A tryptophan on a helix, with a phenylalanine nearby and charged side chains all around, was the most distinctive residue of this site on a DUF222 domain-containing protein. The binder was a nanobody (VHH). All structures and binding effects here were computed rather than measured, so they may not hold in an experiment.

Target sequence: MSLDVSEDLLHKAEAGEVGDADFIDCVKQSLPFAWELIAKVVNDLKNGVVSSSGSTQFADNTTPPPDEQARGQLLRVLASDAMRGALERHYGVKLAFQNCHRIAAFPAAEVDSDTYRKFISPRGQLLNQSPELRDC

Starting nanobody: EVQLVESGGGVVQPGGSLRLSCAASGSIDTIYSMAWYRQAPGKQRELVALIFILYGTGSADSVKGRFTISRVNAKDTVYLQMNSLRPEDTALYYCYMFTSEGGREAHYWGQGTLVTVSS

A model of the two together, with the target as the first chain:
Amino acid sequence: MSLDVSEDLLHKAEAGEVGDADFIDCVKQSLPFAWELIAKVVNDLKNGVVSSSGSTQFADNTTPPPDEQARGQLLRVLASDAMRGALERHYGVKLAFQNCHRIAAFPAAEVDSDTYRKFISPRGQLLNQSPELRDC
Amino acid sequence: EVQLVESGGGVVQPGGSLRLSCAASGSIDTIYSMAWYRQAPGKQRELVALIFILYGTGSADSVKGRFTISRVNAKDTVYLQMNSLRPEDTALYYCYMFTSEGGREAHYWGQGTLVTVSS
């Protein structure tokens, strides 16, 4: 189960009253590793701990998750338009990823940049392969 | 408010070892993660090693097998054991903490401790 939904939050959802803050709190509690990693990557971006190509800077994670449960959390957040979108709005960034664990945060204004397009391209995916991560 | 104070930096010969420590003071609610970053002259700050309190540790490829991050819960202290030091490890090393403060996300940085690796 991806989300552990409280009775109060379920009632809010039935009433059409779920905001991003309540939803993100649920995501944080249900998928804590994914949230912690995304928050850390976003903080790297804001503090200039970045990679760059051309004029665009972005922050990423290249460290594999410690186990399959942590990997699964990250994949679930990134595959959900609702979860990814809420986090993007909350932090003011664009999230992208390659493989099962390389997540990147780009400034929201850079989604049309060549660097972003390269990151999400098939070529970018193929060149970012680790021989140690065969089951990704 | 949390303050992070690094110590243990210094000058060491190539192949040597240093142990950095980072002491946290102040009222700390929940610690999510702690890390060491570094910044060499003319370069951007980069992650060196991190510890997710509930999930484990990781390190940058450039230091994997040489540097180890560890934590002492009773003192809210994180360490970086640096072995087989190289000239390219010369940098200002920063401690970082991601914590909860009044139910909100809080990120803290130390002021840094200098490590110089030269003969």

Numbering runs sequentially along each chain, not by an antibody scheme, and residues belong to the nanobody unless marked as the target's. In the starting model, Y32 in CDR1 and F98 and E105 in CDR3 surrounded that tryptophan, target W35, while F52 and Y55 in CDR2 met target F33. Each design was made from and compared with the baseline, meaning the best sequence up to that point.

## Design 1: L50->N

L50->N in CDR2 was predicted to bind far worse. The leucine had only grazed target K40, yet with asparagine the nanobody could not be placed reliably. So light a contact hardly explains the loss; perhaps a hydrophobic residue here supported the nanobody's own structure.

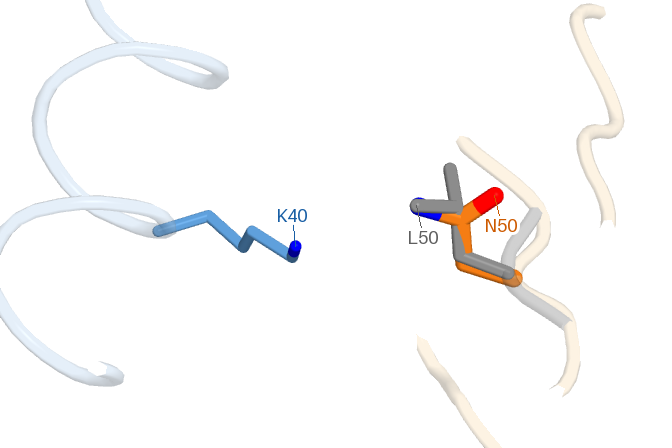
L50->N near target K40, with the variant overlaid on the baseline pose, the old side chain in gray, the new one in orange and the target residue in blue. These views use one predicted model apiece and draw its polar contacts as dashes; the text goes by what most predictions agree on, which may be fewer bonds.

## Design 2: F52->D and F98->M

Computed binding went down sharply with F52->D and F98->M together. F52 had rested against target F33, E36 and L37, and F98 against target W35 and A39. The variant had no dependable binding mode. Both substitutions removed an aromatic ring, and this design could not separate their costs.

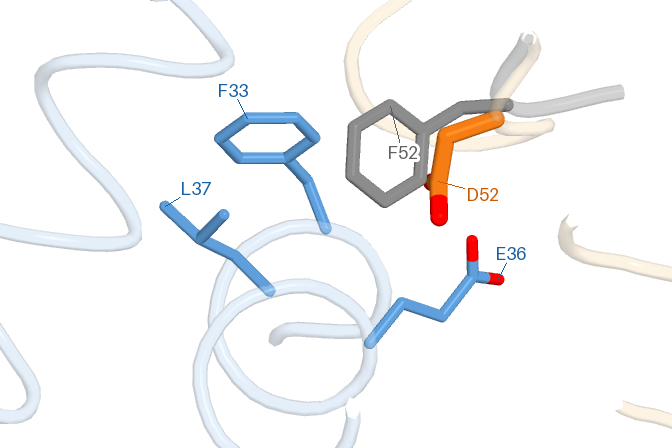
F52->D overlaid on the baseline pose, with target F33, E36 and L37.

## Design 3: Y96->H and F98->W

The CDR3 pair Y96->H and F98->W was predicted to be very harmful. Y96 had brushed target K40 and N43, F98 had lain against target W35 and A39, and no convincing complex remained. Tryptophan may have been too bulky for that spot, although the histidine could equally have been responsible.

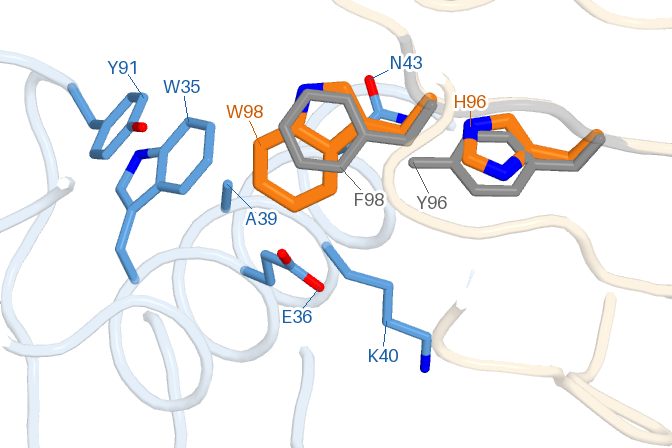
Y96->H and F98->W overlaid on the baseline pose, with target W35, E36, A39, K40, N43 and Y91.

## Design 4: G58->H and H107->F

With G58->H in CDR2 and H107->F in CDR3, the nanobody was predicted to bind better. Glycine had scarcely reached target T63, whereas histidine lay against it and formed a hydrogen bond. F107 kept the old contact with target N43, using a less polar ring, while framework L47 lost its contact with target K40.

The new hydrogen bond was a plausible source of the gain, but neither substitution was tested alone. Both entered the baseline.

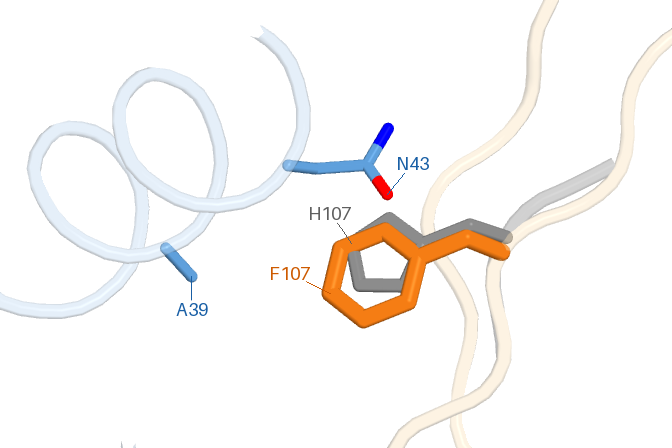
H107->F beside target A39 and N43.

## Design 5: Y55->S

Y55->S in CDR2 was predicted to destabilize the complex greatly. Serine still touched target F33, as tyrosine had, and contacts even appeared between L47 and target K40 and between L54 and target P32. Presumably a small polar side chain could not cover the target's phenylalanine as another ring could. A contact can survive while much of its buried surface disappears.

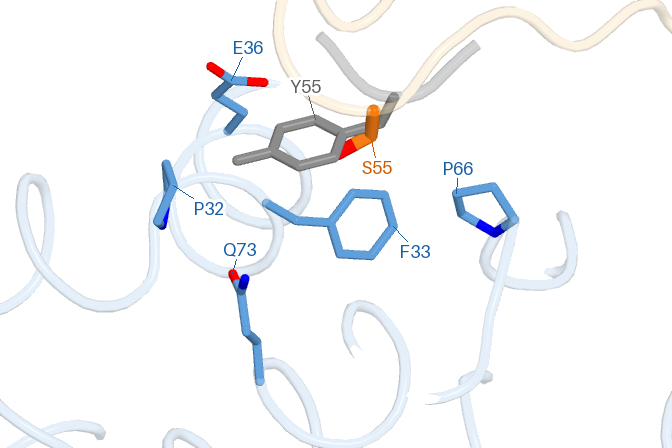
Y55->S with target P32, F33, E36, P66 and Q73.

## Design 6: Y32->E

Y32->E in CDR1 lowered computed binding. Tyrosine had leaned on target W35 and E36, while glutamate formed a salt bridge with target K28, and the nanobody sat differently. The charge pair apparently did not repay the lost aromatic packing, which is common when water competes for the charges.

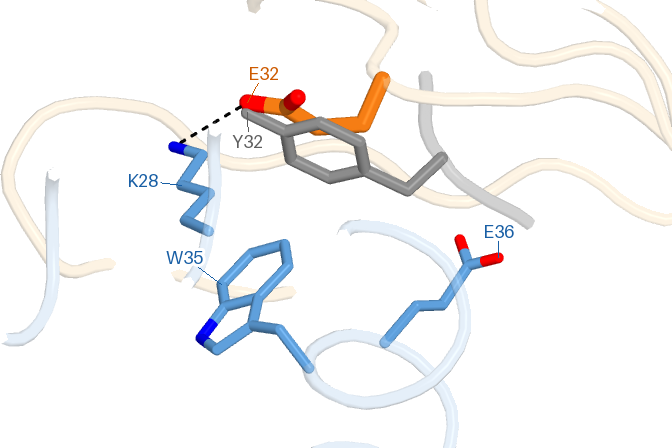
Y32->E with target K28, W35 and E36.

## Design 7: F52->D

On its own, F52->D was predicted to bind far worse. Without the ring against target F33, E36 and L37, the model found no reliable placement. Aspartate probably suffered twice, removing hydrophobic surface and bringing a negative charge near target E36. This substitution was enough to account for design 2, leaving the effect of F98->M unknown.

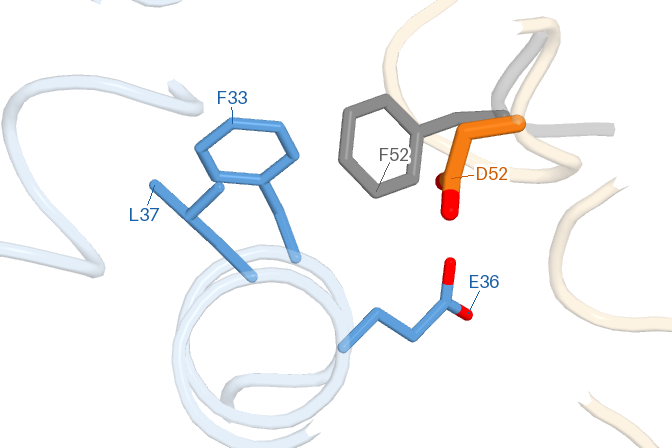
F52->D superimposed on the baseline pose beside target F33, E36 and L37.

## Design 8: F52->S

Computed binding fell steeply with F52->S. Again, the packing on target F33, E36 and L37 gave way to an uncertain pose. Since serine is neutral, charge repulsion could not be the whole story at this position, and loss of the ring was the likelier common cause.

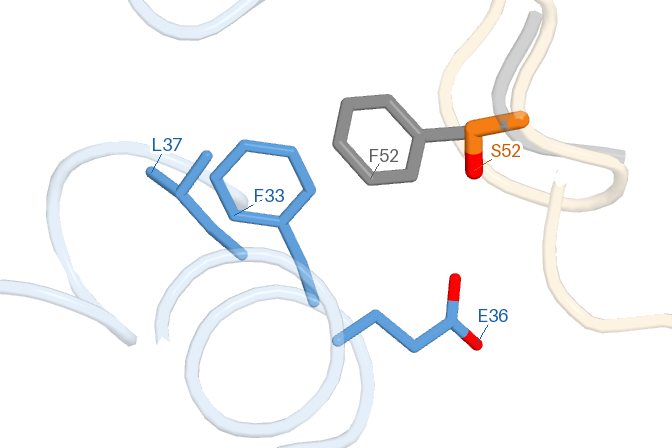
F52->S overlaid on the baseline pose, with target F33, E36 and L37.

## Design 9: F107->L

F107->L in CDR3 was predicted to be highly harmful. Histidine and phenylalanine had both rested on target N43, but leucine gave no trustworthy complex. This suggested that a flat ring, which can lie against an amide, mattered more than hydrophobicity alone.

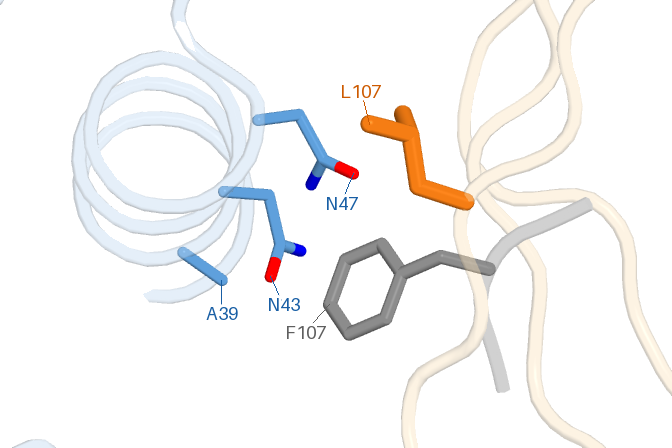
F107->L with target A39, N43 and N47.

## Design 10: Y55->N

The Y55->N variant was predicted to bind much worse. Tyrosine had met target F33, and with asparagine the arrangement of the chains became uncertain. Together with the serine result, this pointed to a need for a large, probably aromatic side chain here.

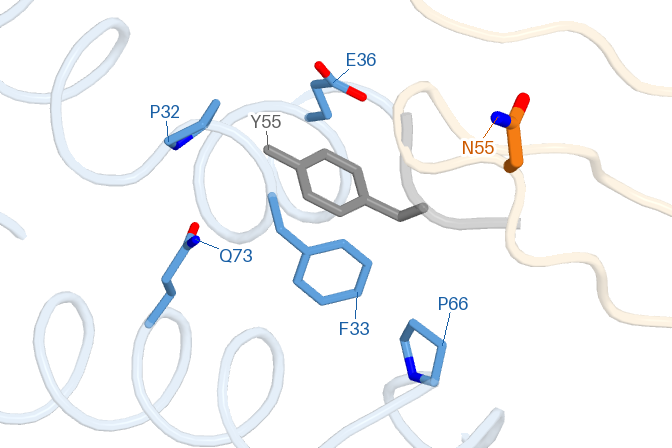
Y55->N overlaid on the baseline pose, with target P32, F33, E36, P66 and Q73.

## Design 11: L50->I

With L50->I, computed binding went down. Isoleucine pressed on target K40 more than leucine had, Q44 gained a contact with target V50, and H58 gained one with target P64. These additions did not explain the decline. Still, it was milder than with asparagine, consistent with a preference for a hydrophobic residue of leucine's shape.

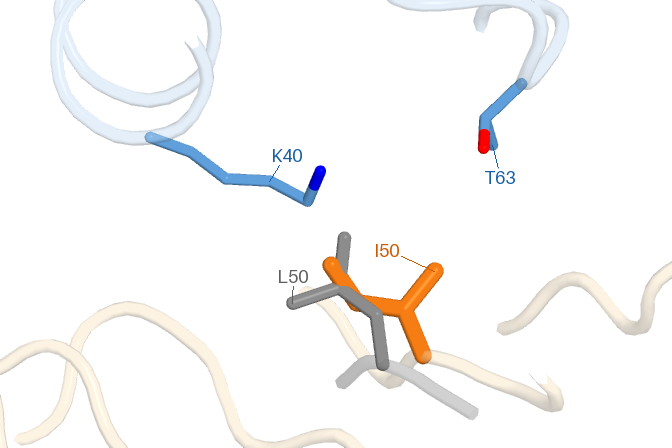
L50->I with target K40 and T63.

## Design 12: Y96->R

Y96->R was predicted to destabilize the complex. In place of tyrosine's glancing contacts with target K40 and N43, arginine made a salt bridge to target E36 in an altered pose. As in design 6, the rearrangement may have cost more than the charge pair supplied.

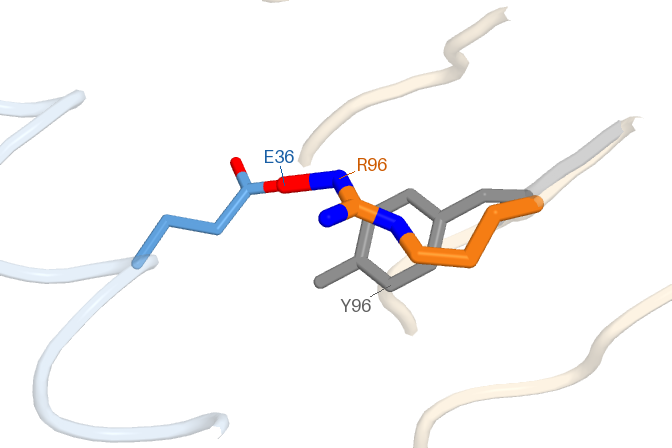
Y96->R and target E36, with the baseline nanobody overlaid on the new pose.

## Design 13: L54->K

Computed binding went up with L54->K in CDR2. Neither side chain made a persistent contact with the target, so direct interactions offered no explanation. Lysine may simply have suited a solvent-facing position better than leucine did. K54 was carried forward alongside H58 and F107.

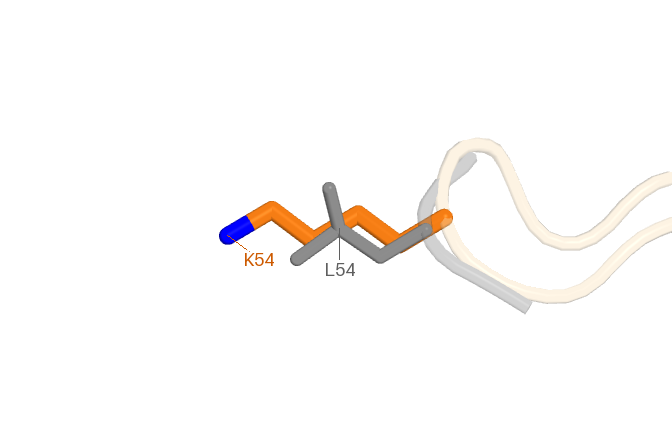
L54->K, with no target residue near enough to be drawn.

## Design 14: E105->A

E105->A in CDR3 was predicted to destabilize the complex severely. In the baseline, glutamate formed a salt bridge with target K28, lay against target W35 and Y91, and hydrogen-bonded to target H90 and Y91. Alanine can make none of those polar side-chain interactions, and the variant had no credible pose. The glutamate therefore looked like an anchor, matched to its surroundings in both charge and reach.

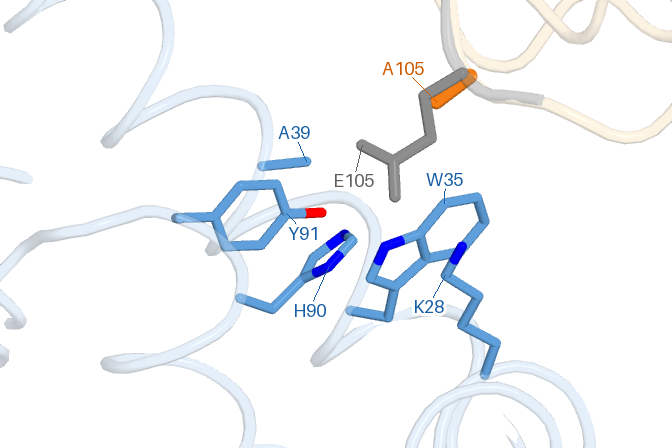
E105->A overlaid on the baseline pose, with target K28, W35, A39, H90 and Y91.

## Design 15: Y55->S

Y55->S, this time next to K54, was again predicted to bind far worse. Serine retained the contact with target F33, and L47 picked up target K40 as before. The apparent need for tyrosine's bulk thus held with either neighbor at position 54.

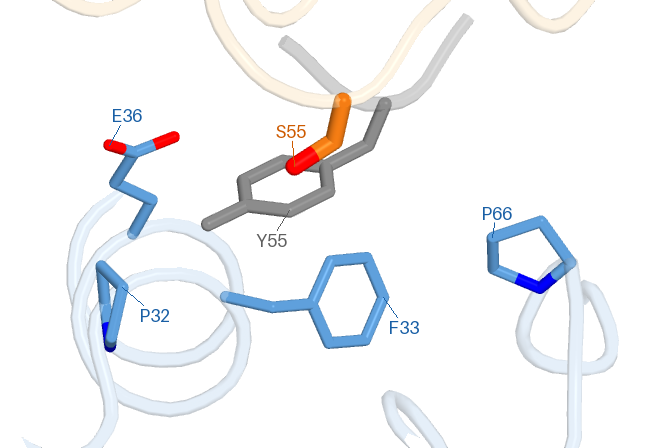
Y55->S with target P32, F33, E36 and P66.

## Design 16: H58->Q

H58->Q in CDR2 was predicted to be helpful. Glutamine stayed against target T63, but the hydrogen bond moved from that threonine to target N61, on a strand. Its flexible amide may have reached a better geometry than the rigid histidine ring allowed. Q58 joined the baseline.

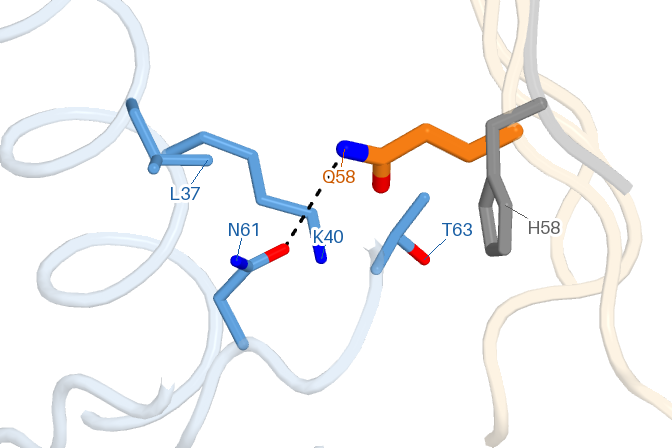
H58->Q with target L37, K40, N61 and T63.

## Design 17: F52->G and Y96->R

Combining F52->G with Y96->R sent computed binding far down. In this baseline, F52 rested on target E36 and L37, and Y96 lay against target N43 and hydrogen-bonded to it. The variant bound differently in the model, with G52 skimming target N47 and R96 hydrogen-bonding to target Q57 and the backbone of target G48. Earlier substitutions at each position had been unfavorable, so both may have contributed.

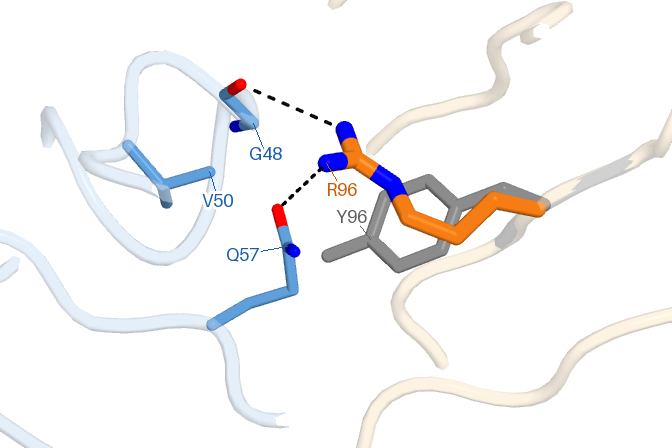
Y96->R with target G48, V50 and Q57, the baseline nanobody overlaid on the new pose.

## The resulting nanobody

The best overall was design 16, which carried L54->K, G58->Q and H107->F relative to the start. It was predicted to bind far better than the starting nanobody, and its interface was modelled with confidence.

Final sequence: EVQLVESGGGVVQPGGSLRLSCAASGSIDTIYSMAWYRQAPGKQRELVALIFIKYGTQSADSVKGRFTISRVNAKDTVYLQMNSLRPEDTALYYCYMFTSEGGREAFYWGQGTLVTVSS

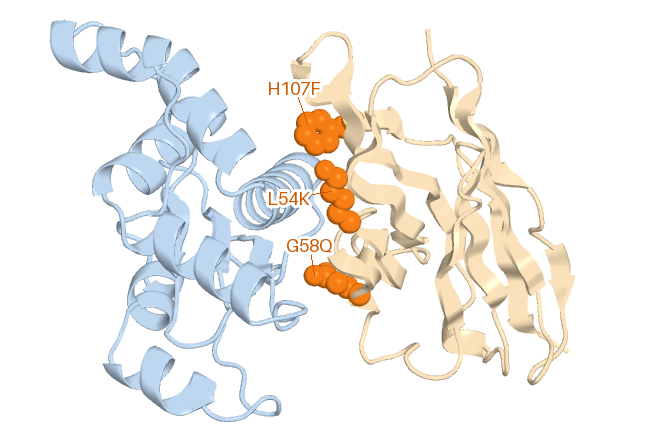
The whole final complex, with the target in pale blue, the nanobody in pale orange and the side chains that differ from the start as orange spheres.

The predictions favored aromatic side chains along the target's helical surface: Y32 on target W35 and E36, F52 on target E36 and L37, Y55 on target F33 and E36, and F107 on target N43. They also favored glutamate at 105, facing target K28 and Y91, and tyrosine over arginine at 96. F98 covered target W35 and A39 but was never changed alone. Framework Y37, R45 and W109 extended the interface over target D44, V49 and N47, though their importance went untested.

Elsewhere, computed binding was best with leucine at 50 beside target K40, glutamine at 58 reaching target N61 and T63, and lysine rather than leucine at 54. The predictions argued against replacing the interface rings with small, polar or aliphatic side chains, trimming E105, or trading aromatic contacts for a salt bridge that came with a different pose.